# Recognition of a bacterial R3H domain-containing protein by a minibinder

The target was a bacterial R3H domain-containing protein, possibly represented here by a single domain.

Target sequence: MQMSEERRRSGPRRRPDSRRRGHDSPPNSNIRGMISGLEEKLRESIKPESLSRLNFFERKLIHRHFDHSAMYETRTYRNADNFTLYIYPIGNIEKFAREKAQEAVDSGDSVDFPPMGSYERYIVHNTLKDFSGVETASQGEGSERYVQVTSKRFGRGLKRIVRKIRLF

The site spanned helices and strands of the target. One helical stretch presented Arg59, Lys60, His63 and Asp67, and a strand ran from Glu73 to Arg78. Another helical stretch carried Ser118, Tyr119, Arg121 and Tyr122, while Arg145 lay in a loop.

The starting design was a 77-residue minibinder that could not be placed reliably on the target.

Starting sequence: MSEEERKIHKERLSRLIEKIPEFYGIDEEMEILEEDIEVNLEEGYGLYKYKLRNKKTGEIKEVSGFLDIENEPIFEK

The predicted pose of the binder on its target:
């Protein structure tokens, strides 16, 4: 039984909890429409969506909505008083990464990812750290920086070396 | 990556790591039960995970974050 129910009726409202100080009240009236739009944009994307100028409650609702799913991850970045919320389609990024790594293995060659931000590149590196037969490294600078995946196999060169040894 | 780039990444990540206690009130309000920080100097990122205990209430809070030299240093989640 929660004694707080009775206290809330009987008058413990005299002092608001100081932890709520500094937070603006109520959420945007169309937050669910915003979430639905985010889901639509992210469904097949390997790029995050970013939102600025959200208040604390709006960010909290979006974090809560997406963070229970292994297919998404949310992060807020702060610069002074400016907050930017990112929603990452990590499931899509991981799937894409495995597909590109398999392509590199099949071809015996390198495969370039499209330019992506640091967290997307981290997801690619992390996904592929245990992927057999590849190495990853980022290339380029700033907004042009991308992951390159390369096959570790000593492909045709190794096969030729083995043949030469056999022909001795 | 060059050794100069790695040095720059290390310096910037170290500065970001130094801000974590301030953001979470560590030592002032929270005490660390577990701390795990992993860095990749080549890529310029770091990952942190903390298990924190509120010193007054005893409540345990788990927090994590991604540090990135290309973005601003303070995270909220």
């Amino acid at each position: 039984m929660q004694m707080s129910e009775e206290r809330r009726r009987s008058g413990p409202r005299r002092r608001p909890d100081s932890r709520r100080r500094g937070h603006d009240s109520p959420p945007n009236s169309n937050i669910r429409g915003m979430i639905s739009g985010l889901e639509e944009k992210l469904r097949e994307s390997i790029k995050p969506e970013s939102l600025s100028r959200l208040n604390f409650f709006e960010r909290k609702l979006i974090h809560r909505h997406f963070d229970h799913s292994a297919m998404y991850e949310t992060r807020t970045y702060r610069n002074a008083d400016n907050f930017t919320l990112y929603i990452y389609p990590i499931g899509n990024i991981e799937k894409f990464a495995r597909e590109k790594a398999q392509e590199a293995v099949d071809s015996g060659d390198s495969v370039d990812f499209p330019p992506m931000g640091s967290y997307e590149r981290y997801i690619v590196h992390n996904t592929l750290k245990d992927f057999s037969g590849v190495e990853t490294a980022s290339q380029g600078e700033g907004s042009e920086r991308y992951v390159q995946v390369t096959s570790k196999r000593f492909g045709r060169g190794l096969k030729r070396i083995v043949r030469k040894i056999r022909l001795f | 990556m060059s050794e100069e780039e790695r040095k720059i990444h290390k310096e910037r990540l170290s500065r970001l790591i130094e801000k974590i206690p301030e953001f979470y009130g560590i030592d002032e309000e929270m005490e660390i039960l577990e701390e795990d920080i992993e860095v990749n100097l080549e890529e310029g990122y770091g990952l942190y995970k903390y298990k924190l205990r509120n010193k007054k209430t005893g409540e345990i809070k788990e927090v994590s974050g991604f540090l990135d030299i290309e973005n601003e240093p303070i995270f909220e989640k």

All structures and outcomes described here were computed, and none was confirmed by experiment. In each round, a script chose mutations and applied them to the best design so far.

## Round 1: Positions 9 and 71

With tyrosine in place of His9 and lysine in place of Asn71, the binder came out ahead in the prediction, and both mutations were kept. It now adopted a defined pose, with its loop residue Lys71 lying against the target's Tyr77 and Tyr86. Tyr9, in the binder's first helix, made no lasting contact. Lysine's long, positively tipped chain suits aromatic rings, but neither mutation was tested alone.

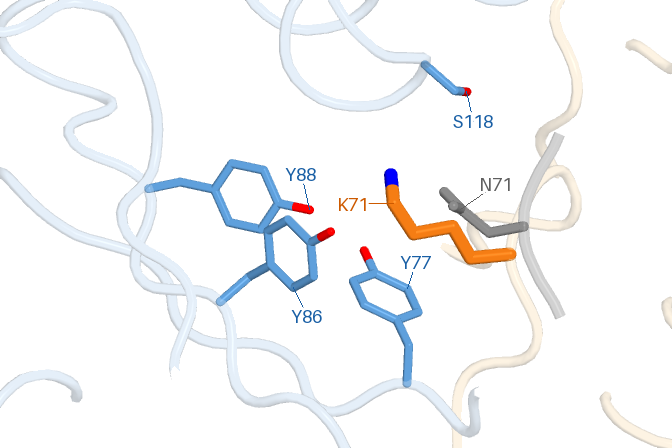
Lysine (orange) in place of the binder's Asn71 (gray), with target residues Tyr77, Tyr86, Tyr88 and Ser118 in blue. Here and below, any dashes link polar atoms that lie close in one sampled model; only those that persist from model to model count as bonds in the text.

## Round 2: Positions 29 and 43

Lysine in place of Glu29 and alanine in place of Glu43 were predicted to weaken binding and were discarded. Of these two loop positions, only 43 engaged the target. Its glutamate had formed salt bridges with the target's Arg121 and Arg145, a hydrogen bond to Ser138, and backbone hydrogen bonds to Ser118 and Arg121. Alanine retained only the backbone bond to Arg121. The binder's Glu70 reached the target's Arg145 in a shifted pose, apparently without making up the loss.

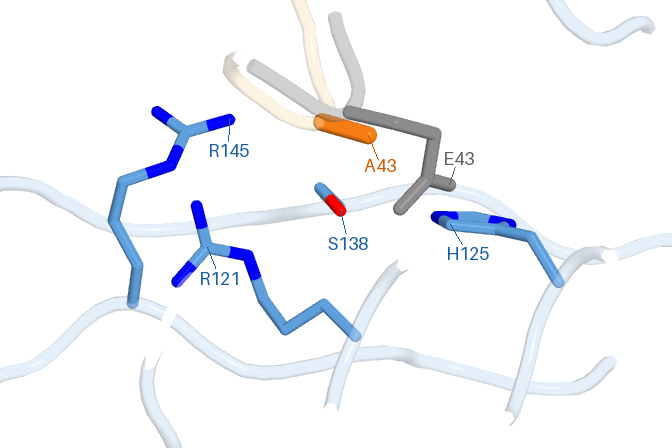
Alanine in place of Glu43 near target Arg121, Ser138 and Arg145, with the old binder laid onto the new pose.

## Round 3: Position 43

Leucine in place of Glu43 was predicted to impair binding severely and was rejected. The binder no longer had a reliable placement. Leucine cannot replace glutamate's salt bridges to the target's Arg121 and Arg145, which suggested that charge pairing helped anchor this loop.

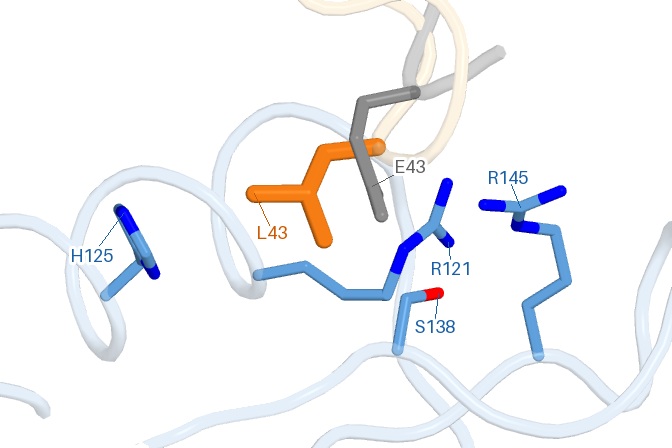
Leucine in place of Glu43, with target Arg121, His125, Ser138 and Arg145.

## Round 4: Positions 66 and 72

A variant with tryptophan in place of Phe66 and methionine in place of Glu72 came out behind in the prediction and was set aside. Phe66, on the binder's third strand, had nestled among the target's Arg75, Ser118, Tyr119 and Tyr122. As the pose moved, tryptophan lost both the packing and a backbone hydrogen bond with Arg75. In the binder's loop, methionine only grazed the target's Tyr77 and Arg78, giving up Glu72's backbone pairing with Arg78. Either loss could have mattered.

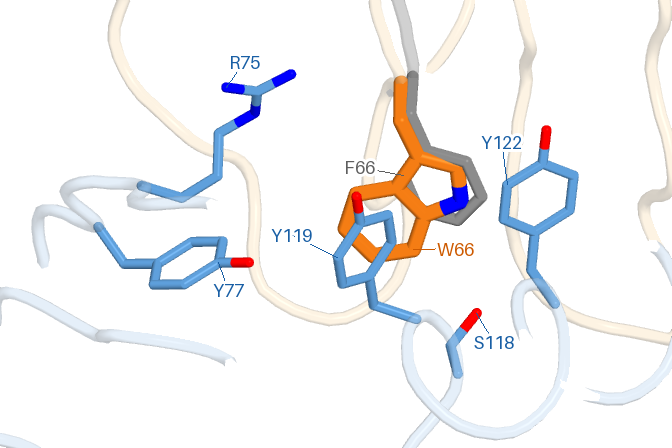
Tryptophan in place of Phe66, with target Arg75, Ser118, Tyr119 and Tyr122.

## Round 5: Positions 66 and 71

Lysine in place of Phe66, together with histidine in place of Lys71, fell far behind in the prediction, and neither was kept. No dependable pose emerged. Putting a charge against the target's Tyr119 and Tyr122 may have been costly, although the binder had also lost the lysine that rested on the target's Tyr77 and Tyr86.

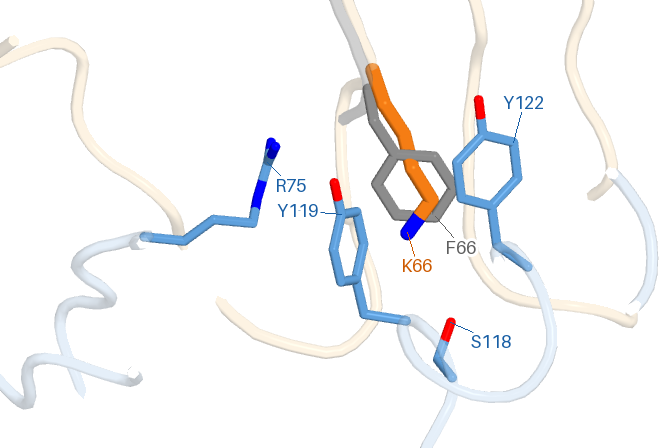
Lysine in place of Phe66, with target Arg75, Ser118, Tyr119 and Tyr122.

## Round 6: Position 74

Valine in place of Ile74 was predicted to strengthen binding and was carried forward. This loop residue preserved its backbone pairing with the target's Thr76 and its packing against Thr76 and Phe83, while adding contacts with Tyr77 and Arg78. The pose adjusted, and the binder's Lys71 left the target's Tyr86. One carbon smaller than isoleucine, valine may have let the loop settle more closely along the target strand.

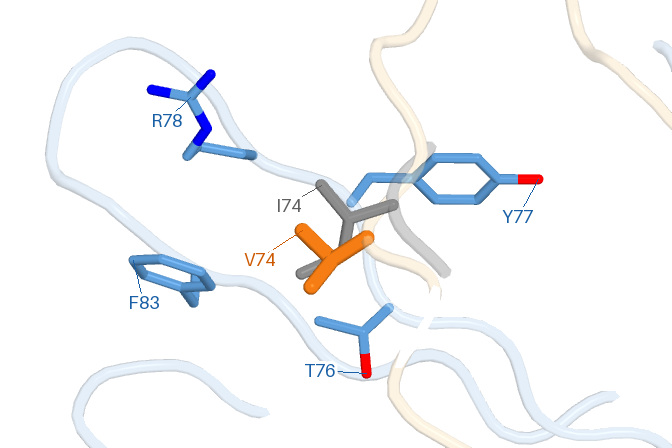
Valine in place of Ile74, with target Thr76, Tyr77, Arg78 and Phe83.

## Round 7: Position 76

Isoleucine in place of Glu76 was predicted to weaken binding greatly and was dropped. From the binder's terminal loop, glutamate had made a salt bridge with the target's Arg59 and hydrogen bonds to His63 and Thr76. Isoleucine merely rested against the target's Tyr77. The altered pose also broke salt bridges from the binder's Glu72 and Lys77 to the target's Arg78 and Glu73, respectively, suggesting that Glu76 helped position its neighbours.

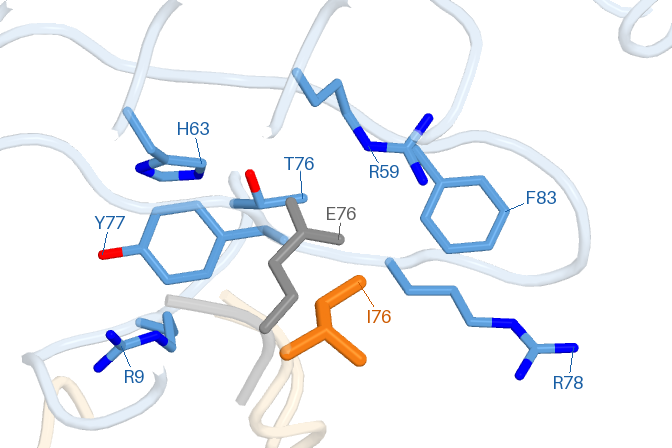
Isoleucine in place of Glu76, with target Arg59, His63, Thr76 and Tyr77.

## Round 8: Positions 5 and 20

Glutamine in place of Glu5 and valine in place of Ile20 were predicted to improve binding, giving a new best design so far. Both sat in the first helix, without persistent target contacts before or after. Elsewhere, the binder's Glu43, Phe66 and Glu76 gained backbone hydrogen bonds to the target's Ser118, Arg75 and Lys60, respectively, while the binder's Asp68 lost its bond to Ser118. The benefit was presumably indirect and could not be assigned to either mutation.

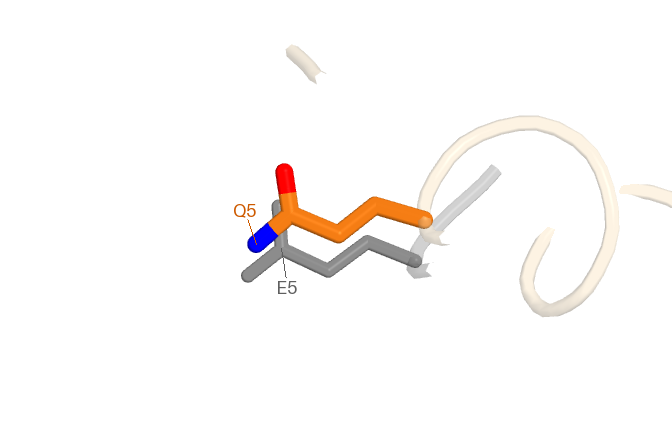
Glutamine in place of Glu5, with no target residue near enough to draw.

## Round 9: Positions 66 and 76

With isoleucine in place of Phe66 and lysine in place of Glu76, the design came out far behind in the prediction and was abandoned. Its position on the target became uncertain. The pair removed an aromatic ring beside the target's Tyr119 and Tyr122 and reversed the charge facing its Arg59, both plausible penalties.

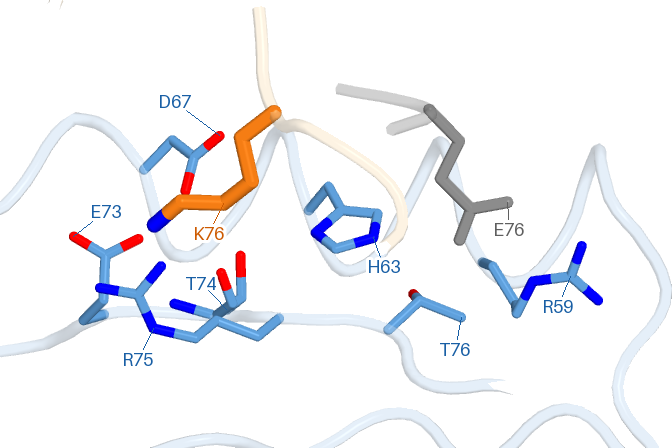
Lysine in place of Glu76 near target Arg59, His63, Asp67 and Thr76, with the variant laid onto the earlier pose.

## Round 10: Positions 44 and 73

Leucine in place of Gly44 and phenylalanine in place of Pro73 were predicted to impair binding and were not retained. Position 44, on the second strand, traded a glancing contact with the target's Ser118 for one with Arg145, while loop position 73 stayed against the target's Tyr77. As the binder moved, its Glu43 lost the salt bridge to the target's Arg121 and backbone bonds to Ser118 and Arg121. These losses may have outweighed new contacts with the target's Arg78, His125 and Ser138.

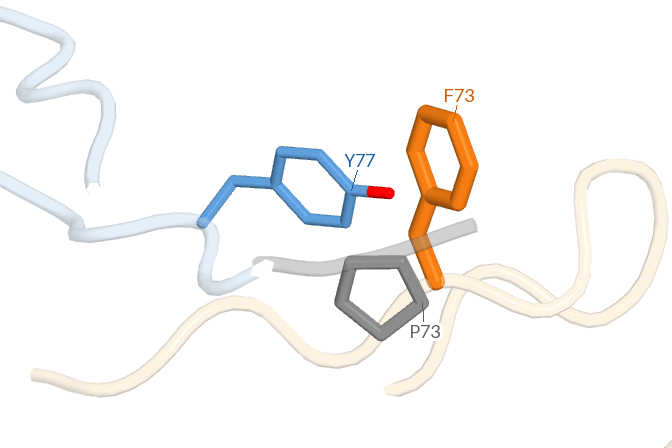
Phenylalanine in place of Pro73 near target Tyr77, with the old binder laid onto the new pose.

## Round 11: Position 61

Isoleucine in place of Lys61 left predicted binding essentially unchanged, so the lysine stayed. Although the pose moved, neither side chain at this third-strand position consistently reached the target, which probably explained the indifference.

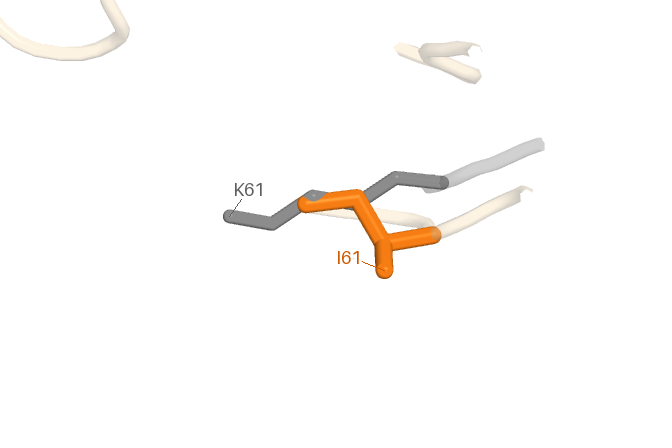
Isoleucine in place of Lys61, with no target residue near enough to draw.

## Round 12: Position 71

Tyrosine in place of Lys71 put the design far behind in the prediction and was rejected. The new ring still met the target's Tyr77, but the binder shifted and its Pro73 lost contact with that residue. A slender, flexible side chain may have fitted this loop better, though the contacts only partly explained so large an effect.

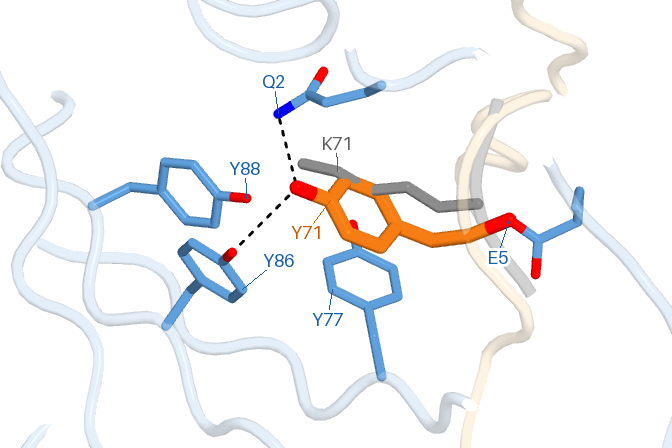
Tyrosine in place of Lys71, with target Tyr77, Tyr86 and Tyr88.

## Round 13: Position 66

Leucine in place of Phe66 was predicted to weaken binding sharply, and phenylalanine was retained. Leucine still touched the target's Tyr119 and Tyr122, but lost the packing against Arg75 and Ser118 and the backbone bond to Arg75. The binder's Glu43 gained a contact with the target's His125. This single mutation suggested that hydrophobicity alone was insufficient, and that a flat ring spanned the patch better.

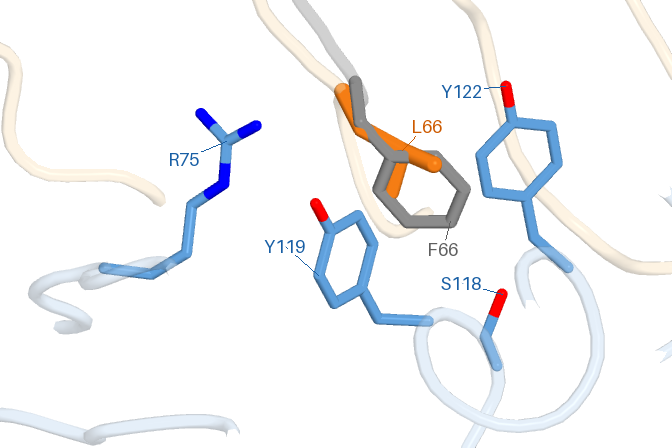
Leucine in place of Phe66, with target Arg75, Ser118, Tyr119 and Tyr122.

## Round 14: Position 76

On its own, lysine in place of Glu76 came out behind in the prediction and was discarded. It exchanged glutamate's network with the target's Arg59, Lys60, His63 and Thr76 for a salt bridge to Asp67. In the changed pose, the binder's Phe66, Val74 and Lys77 also gave up some contact. The new charge pair may explain why lysine cost less than isoleucine had here. The comparison also implied that isoleucine at position 66 had contributed to the larger decline in round 9.

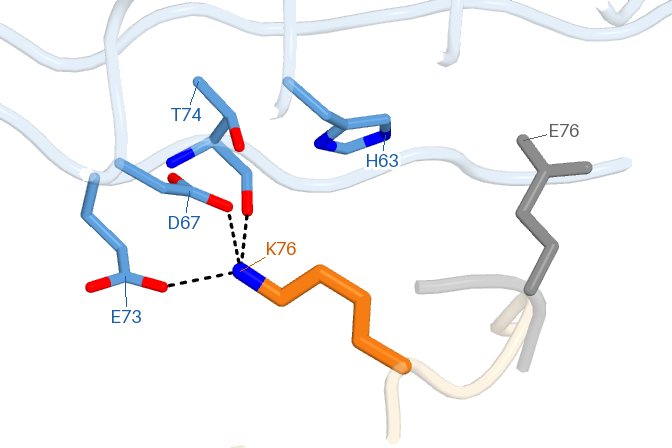
Lysine in place of Glu76 near target His63, Asp67 and Glu73, with the old binder laid onto the new pose.

## Round 15: Positions 66 and 76

Proline in place of Phe66 and valine in place of Glu76 were predicted to impair binding heavily, and both were dropped. The binder could not be positioned with any certainty. Proline lacks a backbone amide hydrogen and tends to disrupt strands, while valine offers no charge to the target's Arg59. Their separate effects remained unresolved.

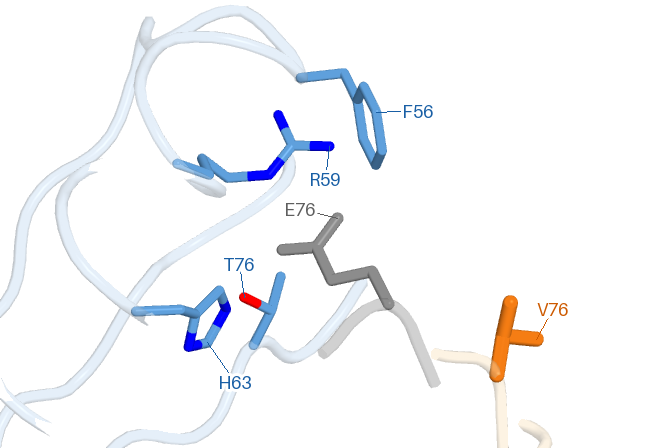
Valine in place of Glu76 near target Arg59, His63 and Thr76, with the variant laid onto the earlier pose.

## Round 16: Position 21

Lysine in place of Pro21 came out ahead in the prediction and joined the best design so far. Neither residue maintained contact with the target, so the interface offered no explanation. Removing a proline may have favored the binder's first helix, where this position lay.

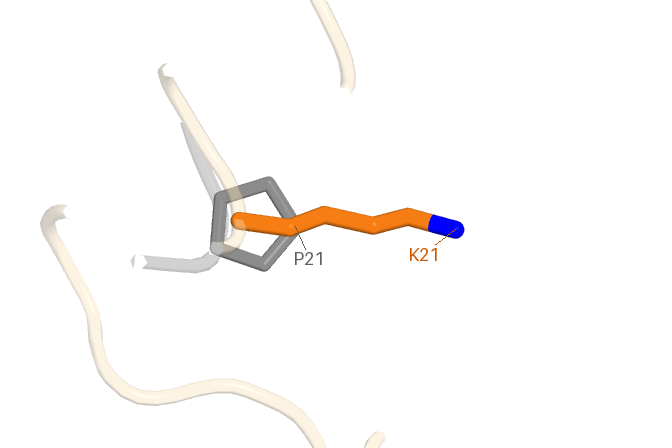
Lysine in place of Pro21, with no target residue near enough to draw.

## Round 17: Positions 73 and 76

Alanine in place of Pro73 and aspartate in place of Glu76 were predicted to weaken binding greatly and were not adopted. Alanine remained against the target's Tyr77. Aspartate made only a backbone pairing with the target's Thr76, forfeiting Arg59, Lys60 and His63. In the rearranged complex, the binder's Lys71 left the target's Tyr77, and the binder's Glu43 traded bonds to the target's Arg121 and Arg145 for contacts with His125 and Ser138. Aspartate may have been too short, although the accompanying mutation prevented a firm conclusion.

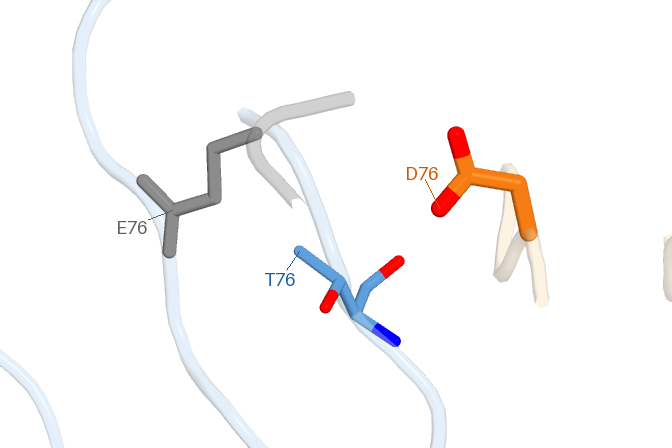
Aspartate in place of Glu76 near target Thr76, with the old binder laid onto the new pose.

## The resulting design and the target's preferences

The best design overall came from round 16. It carried Gln5, Tyr9, Val20, Lys21, Lys71 and Val74, had a confidently modelled interface, and finished far ahead of the start in the prediction.

Final sequence: MSEEQRKIYKERLSRLIEKVKEFYGIDEEMEILEEDIEVNLEEGYGLYKYKLRNKKTGEIKEVSGFLDIEKEPVFEK

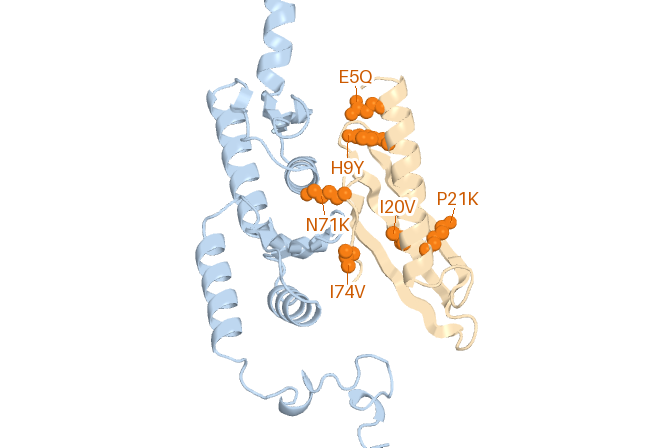
The final complex, with the target in pale blue, the binder in pale orange and side chains that differ from the start as orange spheres.

The predictions favored a binder with two glutamate anchors and an aromatic residue. Glu43 paired with the target's Arg121 and Arg145, and Glu76 with the target's Arg59, His63 and Thr76. The binder's Phe66 covered the target's Arg75, Ser118, Tyr119 and Tyr122, with the binder's Tyr45 and Leu47 also meeting that last ring.

They also favored a loop fitted along the target strand. The binder's Glu72 and compact Val74 paired backbone to backbone with the target's Arg78 and Thr76, respectively. Its Lys71 and Pro73 lay against the target's Tyr77, and its Lys77 formed salt bridges with the target's Asp67 and Glu73. Changes in the first helix appeared to help indirectly.

The computed results argued against hydrophobic replacements for either anchoring glutamate, charge reversal at position 76, leucine at 66 and tyrosine at 71. Less certainly, because they were tested only alongside other mutations, aspartate at 76 and the other replacements for Phe66 were also disfavored.